Mutating a nanobody against a DUF465 domain-containing protein

The target is a DUF465 domain-containing protein from Alphaproteobacteria.

Target sequence: MSHVPHELSEALPDLASRLAERRREDPRLARLSDDYHVLNREIHRAETNVQPMEDLALEALKKKRLALLDEIRGMLAA

Starting nanobody, numbered sequentially along the chain: QVQLVESGGGLVRTGGSLRLSCAASGSILRGFLVKWYRQAPGLQREWIATIFPLGFPVYASSVEGRFTGSRENEETVYLYLNNLEPEDTAVYYCEVTTYDDGQEYWGQGTQVTVSS

This is the structural model for those sequences.
């Protein structure tokens, strides 16, 4: 079974329903959520050697993933 | 289907600048990241930049500070090449990977030649 770790539903388990509801009404939240998914899949591909990436570039992607997660969490907590 | 066309390559002197574009047919870049690669004669293809749907870029260390990527709209992404050096001579490619099937779509490439 292929599993992509760090999906939003796993990273924000208490907020998954709220995210699904809010993104239908908030285009910015929807875009950030889509960007998180895109970024997370790219990180997964690099970590599983599907498309290997420079260590510094991979680290930059992971920092961006964390920043996106924090922004999404903040929008949902408000 | 995804059709990608790179353009903007050419011959330029050391220190010069070029703007490459990656255009997708059918407005399908919406929601997908765009990657730039280059391949010099006799060498392996090198990843150089990734441009995310919201437009933020990530660069390889070899080009950071000299190249700038941006997303113009849902159909077009640019890569600005500044302070070019002879070592930047290569065919430049854009690529899109879809999440549904993991399929990579590539353009035909655009030649960049930097003369001393």
């Amino acid at each position: 079974m292929s599993h992509v770790p760090h999906e939003l539903s796993e990273a924000l388990p208490d907020l998954a329903s709220r995210l699904a509801e809010r993104r239908r009404e908030d285009p910015r939240l929807a875009r950030l959520s889509d960007d998180y998914h895109v970024l997370n899949r790219e990180i997964h591909r690099a970590e599983t050697n599907v498309q290997p990436m420079e260590d510094l570039a991979l680290e930059a992607l992971k920092k961006k993933r964390l920043a996106l997660l924090d922004e999404i969490r903040g929008m949902l907590a408000a | 289907q995804v059709q990608l066309v790179e353009s903007g390559g050419g011959l330029v002197r050391t220190g010069g600048s070029l703007r490459l574009s990656c255009a997708a047919s059918g407005s399908i870049l919406r929601g997908f990241l765009v990657k730039w690669y280059r391949q010099a004669p006799g060498l392996q293809r090198e990843w150089i930049a990734t441009i995310f749907p919201l437009g933020f870029p990530v660069y390889a260390s070899s080009v950071e500070g000299r190249f700038t990527g941006s997303r113009e709209n849902e159909e077009t992404v640019y890569l600005y090449l500044n302070n070019l050096e002879p070592e930047d001579t290569a065919v430049y490619y854009c690529e899109v990977t879809t999440y549904d099937d993991g399929q990579e779509y590539w353009g035909q490439g655009t030649q960049v030649t930097v003369s001393s």

All structures and binding outcomes here were computed, and none was measured in an experiment.

The first design mutated the nanobody with R30→D in CDR1 and F52→V and L54→D in CDR2. Its predicted binding far outperformed the start, which had no reliable docked structure. D30 formed a salt bridge with target R31, D54 formed another with target K64, and V52 grazed target L39, L61 and K64. Placing acids opposite these basic residues probably helped, though the mutations were not tested separately. This design became the baseline.

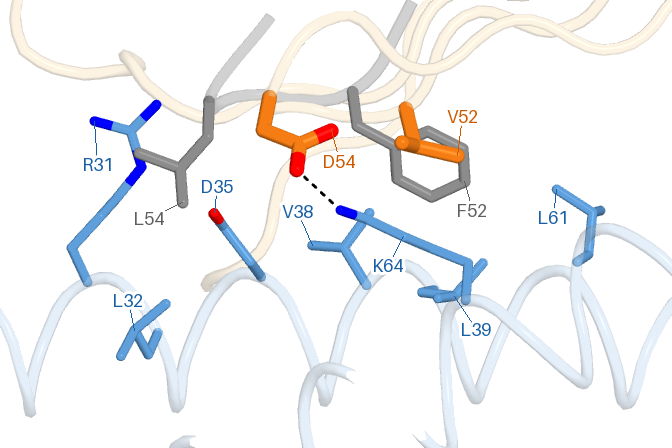
F52→V and L54→D near target L39, L61 and K64, with old side chains in gray, new ones in orange and target residues in blue. The close-ups each come from a single predicted structure, whose polar contacts are dashed; the text goes by what most predictions agree on, which may be fewer bonds.

Next came D54→N and, in CDR3, G102→S. Our model estimated that the pair diminished binding. Asparagine resembles aspartate in shape but lacks its charge, and the salt bridge to target K64 disappeared. S102 also lost the backbone hydrogen bond that glycine had made to target R45. Either loss could explain the decline, and the baseline stayed.

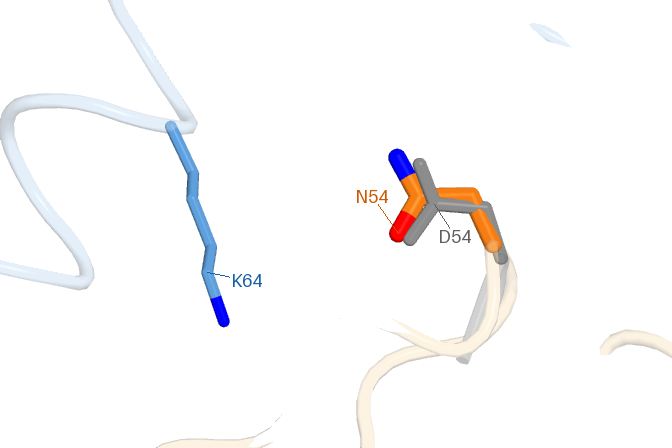
D54→N beside target K64.

Under G31→L in CDR1 and F56→H in CDR2, predicted binding was severely impaired. In the baseline, nanobody G31 had lain lightly against target R31, D35 and V38, while F56 rested on target A60 and K64. The variant could not be placed with confidence. Leucine may have crowded the helix, or the more polar histidine may have been a poor substitute for a greasy ring.

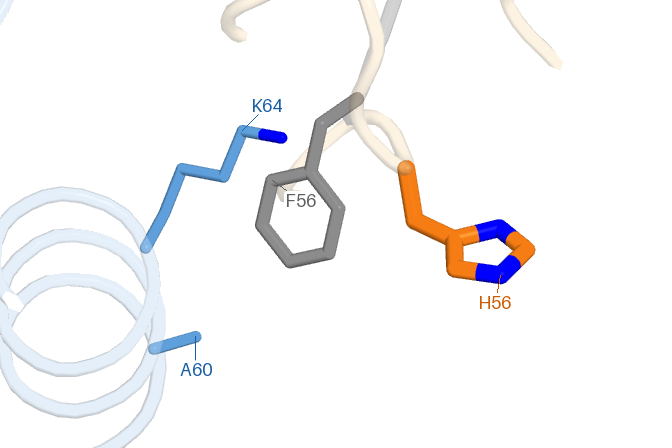
F56→H near target A60 and K64, with the variant laid onto the earlier pose.

The variant combining L33→F in CDR1 with V58→I and Y59→F in CDR2 was predicted to bind far less well than the baseline. L33 had packed against target V38 and E42, V58 against target A57 and L61, and Y59 had skimmed target E54 and A57. No dependable pose remained. Two packed side chains had grown, so overcrowding was a plausible cause.

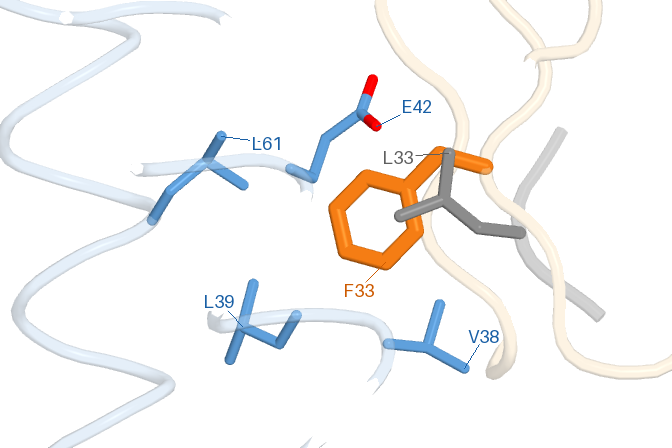
L33→F among target V38, L39, E42 and L61.

For L33→M, T50→K in CDR2 and T98→I in CDR3, the model estimated a large loss of binding. Again the docking was uncertain. The mutations replaced the leucine against target V38 and E42, along with two threonines that made only light contact, T50 with target E42 and M53, and T98 with target V38. Lysine might have paired with E42, but its length may not have fitted there.

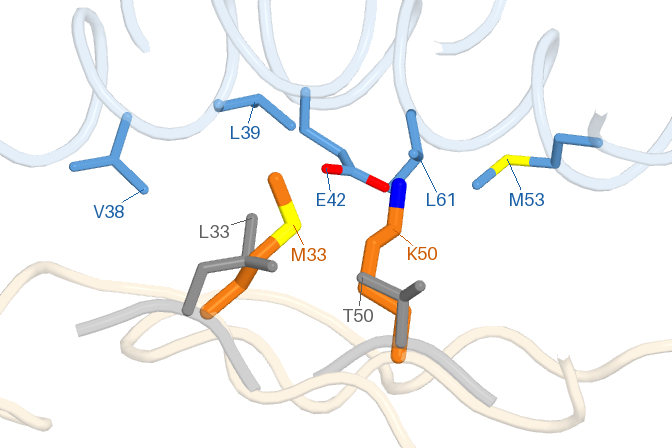
L33→M and T50→K near target V38, E42 and M53, with the variant laid onto the earlier pose.

With T97→I and E104→D, both in CDR3, predicted binding improved. T97 had only brushed target R45, whereas I97 packed against target V38, a natural hydrophobic partner. The shorter D104 kept the salt bridge to target R45. Nanobody E95 gained a bridge to that arginine too, and Y99 gained a backbone hydrogen bond to target H37. These gains apparently outweighed the loss of G102's bond to R45 and the approach of the nanobody's positive K35 to it. This design became the baseline.

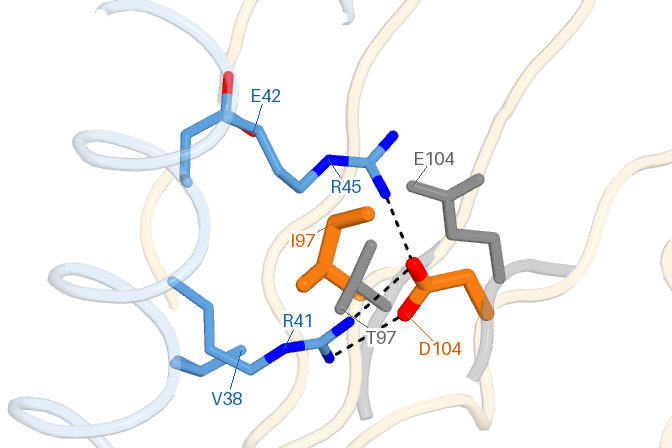
T97→I and E104→D near target V38, R41, E42 and R45.

The G31→P, F56→T and Y59→K variant underperformed the new baseline in predicted binding. P31 packed against target R31, D34 and D35, more closely than glycine had, and K59 only grazed target E54. T56 exchanged the ring's packing on target A60 and K64 for a hydrogen bond to K64. That exchange may have been costly, as may a new approach of nanobody R71 to the like-charged target R31.

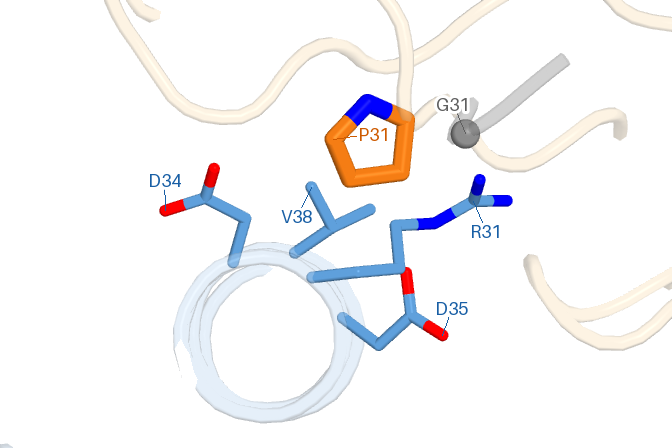
G31→P beside target R31, D34, D35 and V38.

Our model estimated that F56→N, with D100→N and D104→F in CDR3, sharply diminished binding. N56 made a backbone hydrogen bond to target K64 in place of the ring's packing. N100 lost the backbone bond to target R41, and F104 lay against target R45 without a charge to pair with it. Nanobody D54 also left K64 and neared the acidic target D35. A new bridge from nanobody E74 to target R31 apparently could not compensate.

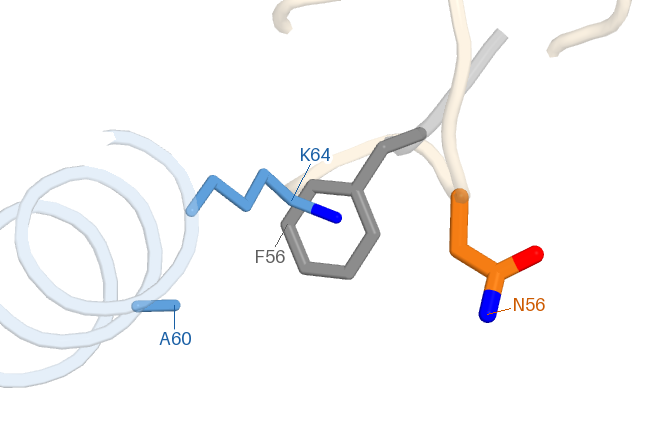
F56→N near target A60 and K64.

Under G31→K and the CDR3 mutations Y99→F, D101→E and G102→D, predicted binding was roughly preserved. Y99 had packed on target D34 and bonded through the backbone to target H37, while F99 packed on D34, H37 and V38. E101 gave up aspartate's salt bridge to target R41, K31 only brushed target D35, and D102 found no lasting partner. Gains and losses may have cancelled, and the baseline stayed.

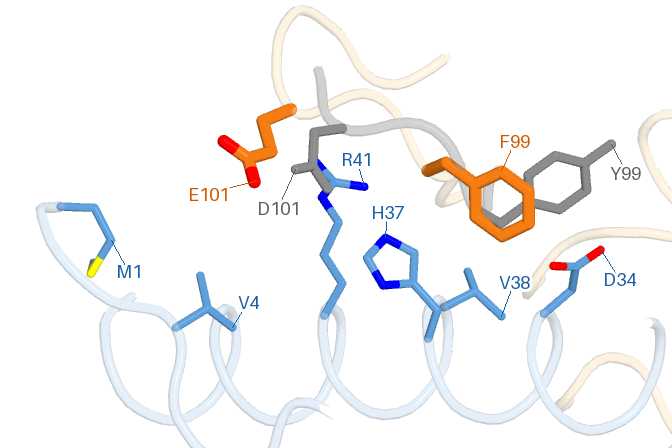
Y99→F and D101→E near target D34, H37, V38 and R41.

The D30→V, D54→H and D100→L variant fell far below the baseline in predicted binding. V30 and H54 lost the salt bridges to target R31 and K64, and L100 lost the backbone bond to target R41, each keeping only faint contacts. Nanobody F56 also stopped packing on K64, although it gained a backbone bond there. Removing three acids that faced basic residues probably cost much of the electrostatic attraction.

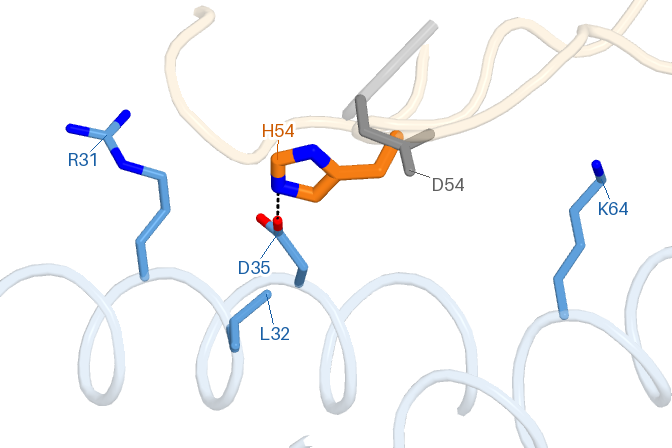
D54→H among target R31, L32, D35 and K64.

For I97→T and Y99→R, the model estimated weaker binding. Restoring threonine removed the packing on target V38. R99 formed a salt bridge with target D34, but also sat near the positive target R23 and lost the backbone bond to target H37. Nanobody E95 and D101 lost their bridges to target R45 and R41, so the new charge pair seemed to come at the expense of existing ones.

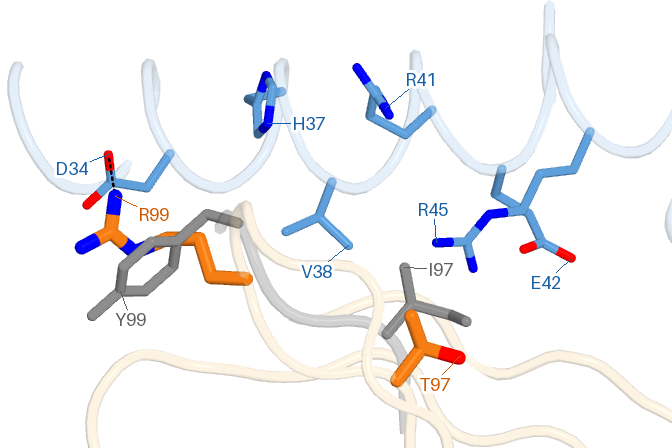
Y99→R and I97→T near target D34, H37, V38, R41 and R45.

With G31→S, V58→A, and E95→K and T98→V in CDR3, predicted binding was heavily impaired. K95 hydrogen-bonded to target Q51 but put a positive charge beside target R45, where glutamate had made a salt bridge. The smaller A58 kept target A57 but no longer packed on L61. S31 and V98 made no stable contact, which cost T98's backbone bond to target R41, and nanobody D30 lost its bridge to target R31. Charge reversal and thinner packing were both plausible causes.

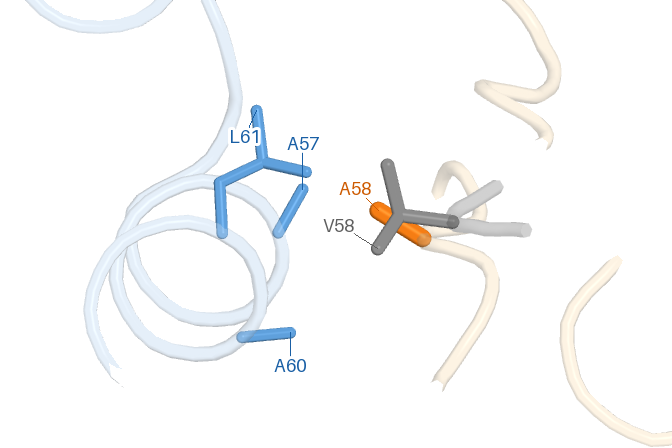
V58→A near target A57, A60 and L61.

The variant with F32→L in CDR1, V52→F and T98→D was predicted to underperform the baseline. Nanobody position 32 had no persistent contact in either form, and D98 lost the backbone bond to target R41. F52 packed against target L39, E42 and L61, making more contact than valine had. However, nanobody P53 came off target D35 and D54 moved near that acid, suggesting that the bulkier ring displaced CDR2.

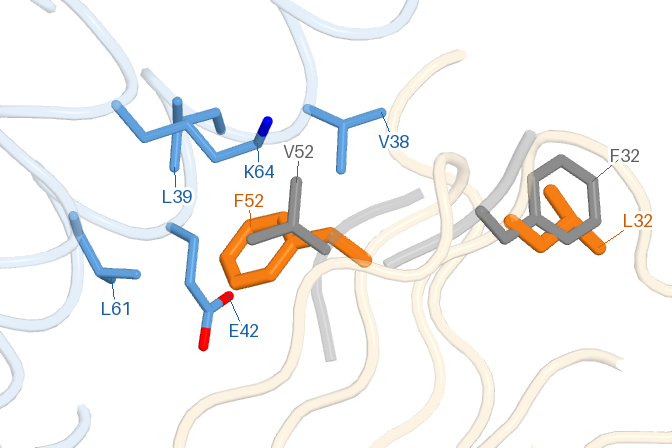
V52→F and F32→L with target V38, L39, E42, L61 and K64.

Our model estimated that D54→Y, F56→I and D100→N greatly diminished binding. Y54 packed on target D35 and L68 instead of bridging to K64. I56 made a backbone bond to target K64 but lost the ring's packing, and N100 only skimmed target R41. Nanobody P53 also came off target V38. Here, hydrophobic bulk did not appear to replace either the charge at 54 or the ring at 56.

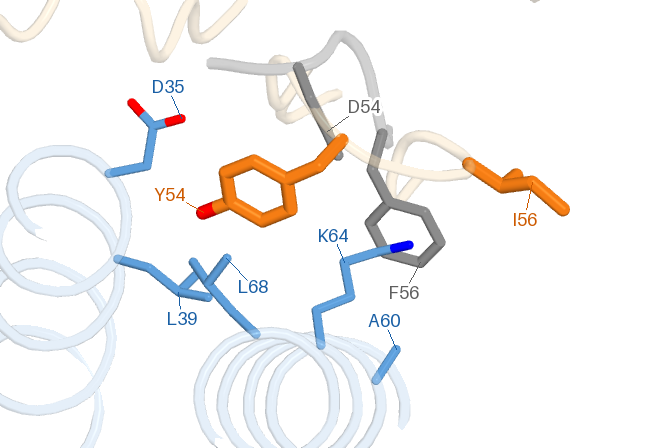
D54→Y and F56→I near target D35, A60, K64 and L68.

Under F32→L, P57→A in CDR2, T98→D and Y99→F, predicted binding improved. L32, A57 and D98 of the nanobody made no stable target contact. F99 left tyrosine's site at target D34 and H37 and packed against V38, R41 and E42, whose side chains offer carbon surface to a ring. Nanobody I97 now packed on target R45, while the bonds from positions 98 and 101 to target R41 were lost.

Y99→F had appeared earlier in a neutral design, and F32→L and T98→D in a weaker one, so no single mutation could take the credit. P57→A may have helped indirectly by freeing the backbone between F56 and V58. All four were carried into the new baseline.

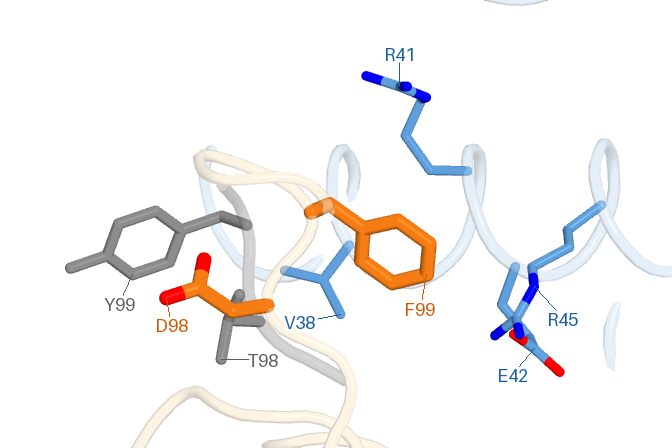
Y99→F and T98→D near target V38, R41, E42 and R45, with the old binder laid onto the new pose.

The F56→Y and V58→R variant's predicted binding fell far short of this baseline. F56 had covered target A60, L61 and K64, and V58 had packed on target A57 and L61. No credible pose emerged after the change. A hydroxyl and a long charged side chain probably suited this largely nonpolar patch poorly.

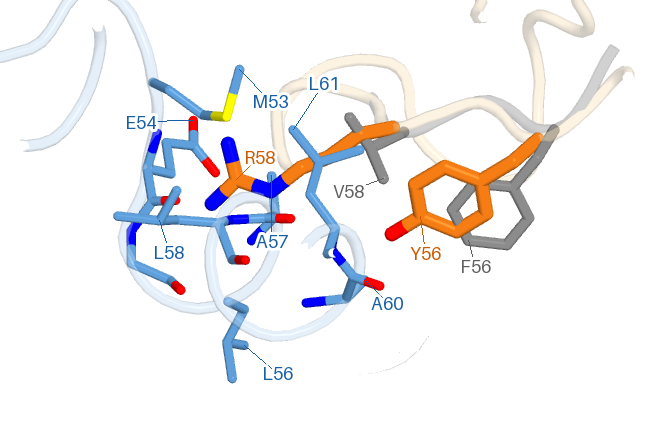
F56→Y and V58→R near target A57, A60 and L61, with the variant laid onto the earlier pose.

For G31→K and D54→N, the model estimated diminished binding. K31 packed against target R31, which glycine had only grazed, and N54 traded the salt bridge to target K64 for a hydrogen bond to target D35. Because G31→K had been tolerated in an earlier combination, whereas both designs with D54→N declined, the lost charge was the likelier cause.

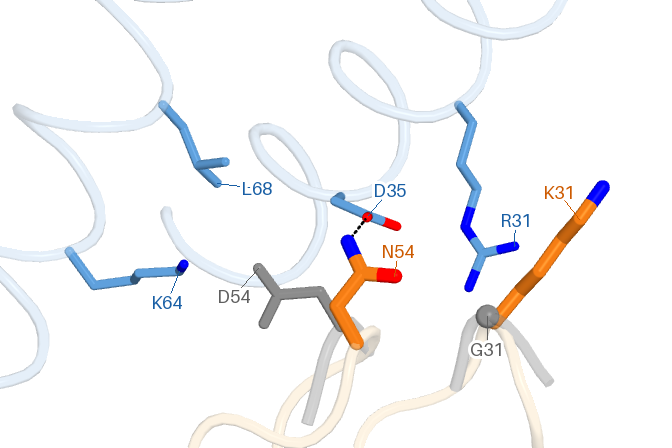
D54→N and G31→K near target R31, D35, K64 and L68.

With D101→K and Q103→E in CDR3, predicted binding was essentially preserved. Neither position held a steady target contact before or after, which may explain why changing their charges was tolerated. Nanobody I97 and D104 did lose their contacts with target R45, and the structure did not explain why this cost so little. The baseline stayed.

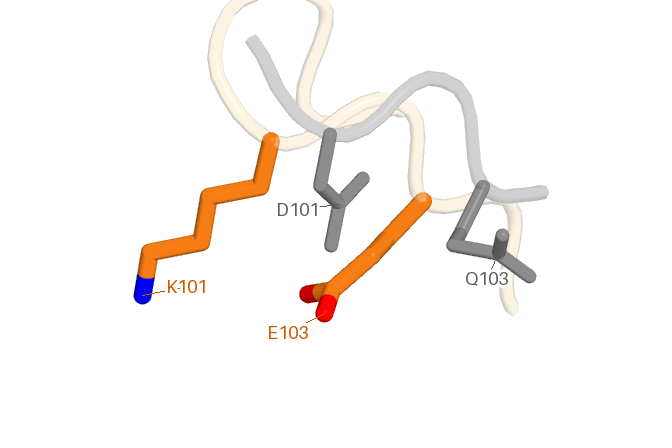
D101→K and Q103→E, with no target residue close enough to be drawn.

The best design overall carried R30→D, F32→L, F52→V, L54→D, P57→A, T97→I, T98→D, Y99→F and E104→D. It was predicted to bind far better than the start, with moderate confidence in the modelled interface.

Final sequence: QVQLVESGGGLVRTGGSLRLSCAASGSILDGLLVKWYRQAPGLQREWIATIVPDGFAVYASSVEGRFTGSRENEETVYLYLNNLEPEDTAVYYCEVIDFDDGQDYWGQGTQVTVSS

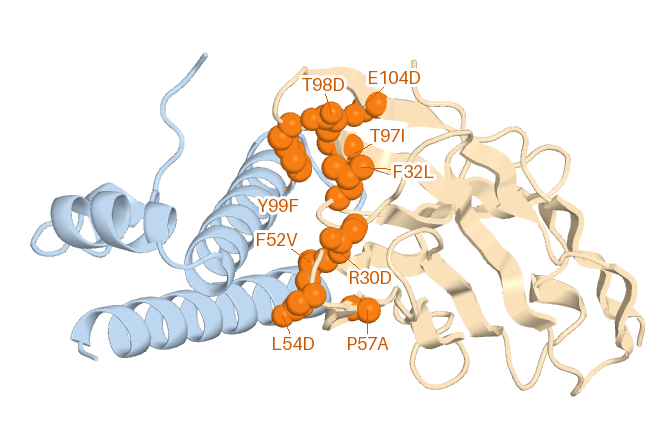
The final complex, with the target in pale blue, the binder in pale orange and side chains that differ from the start as orange spheres.

For this target, the predictions favor acids facing its basic residues: nanobody D30 against target R31, D54 against target K64, and E95 and D104 against target R45, although D104's bridge appeared dispensable in one design. Nanobody K35 supplies the opposite pairing with target E42, despite lying near R45.

They also favor well-fitted hydrophobic side chains along the helices. Nanobody F56 and V58 cover the target patch of A57, A60, L61 and K64, with a modest valine nearby at 52. Nanobody L33, P53, I97 and F99 line the target stretch from D35 to R45, mostly around V38 and E42. In the framework, W47 packs on target M53, E54 and A57, and S61 hydrogen-bonds to E54, though neither was varied.

The predictions argue against removing the acid at nanobody position 54, placing a positive charge at 95, or replacing L33, F56 or V58, since every design that did so lost ground. Positions 101 and 103 appeared more forgiving. Because mutations always came in groups, these preferences are inferences, but they suggest that an added contact is seldom worth giving up an existing charge pair or a snug hydrophobic fit.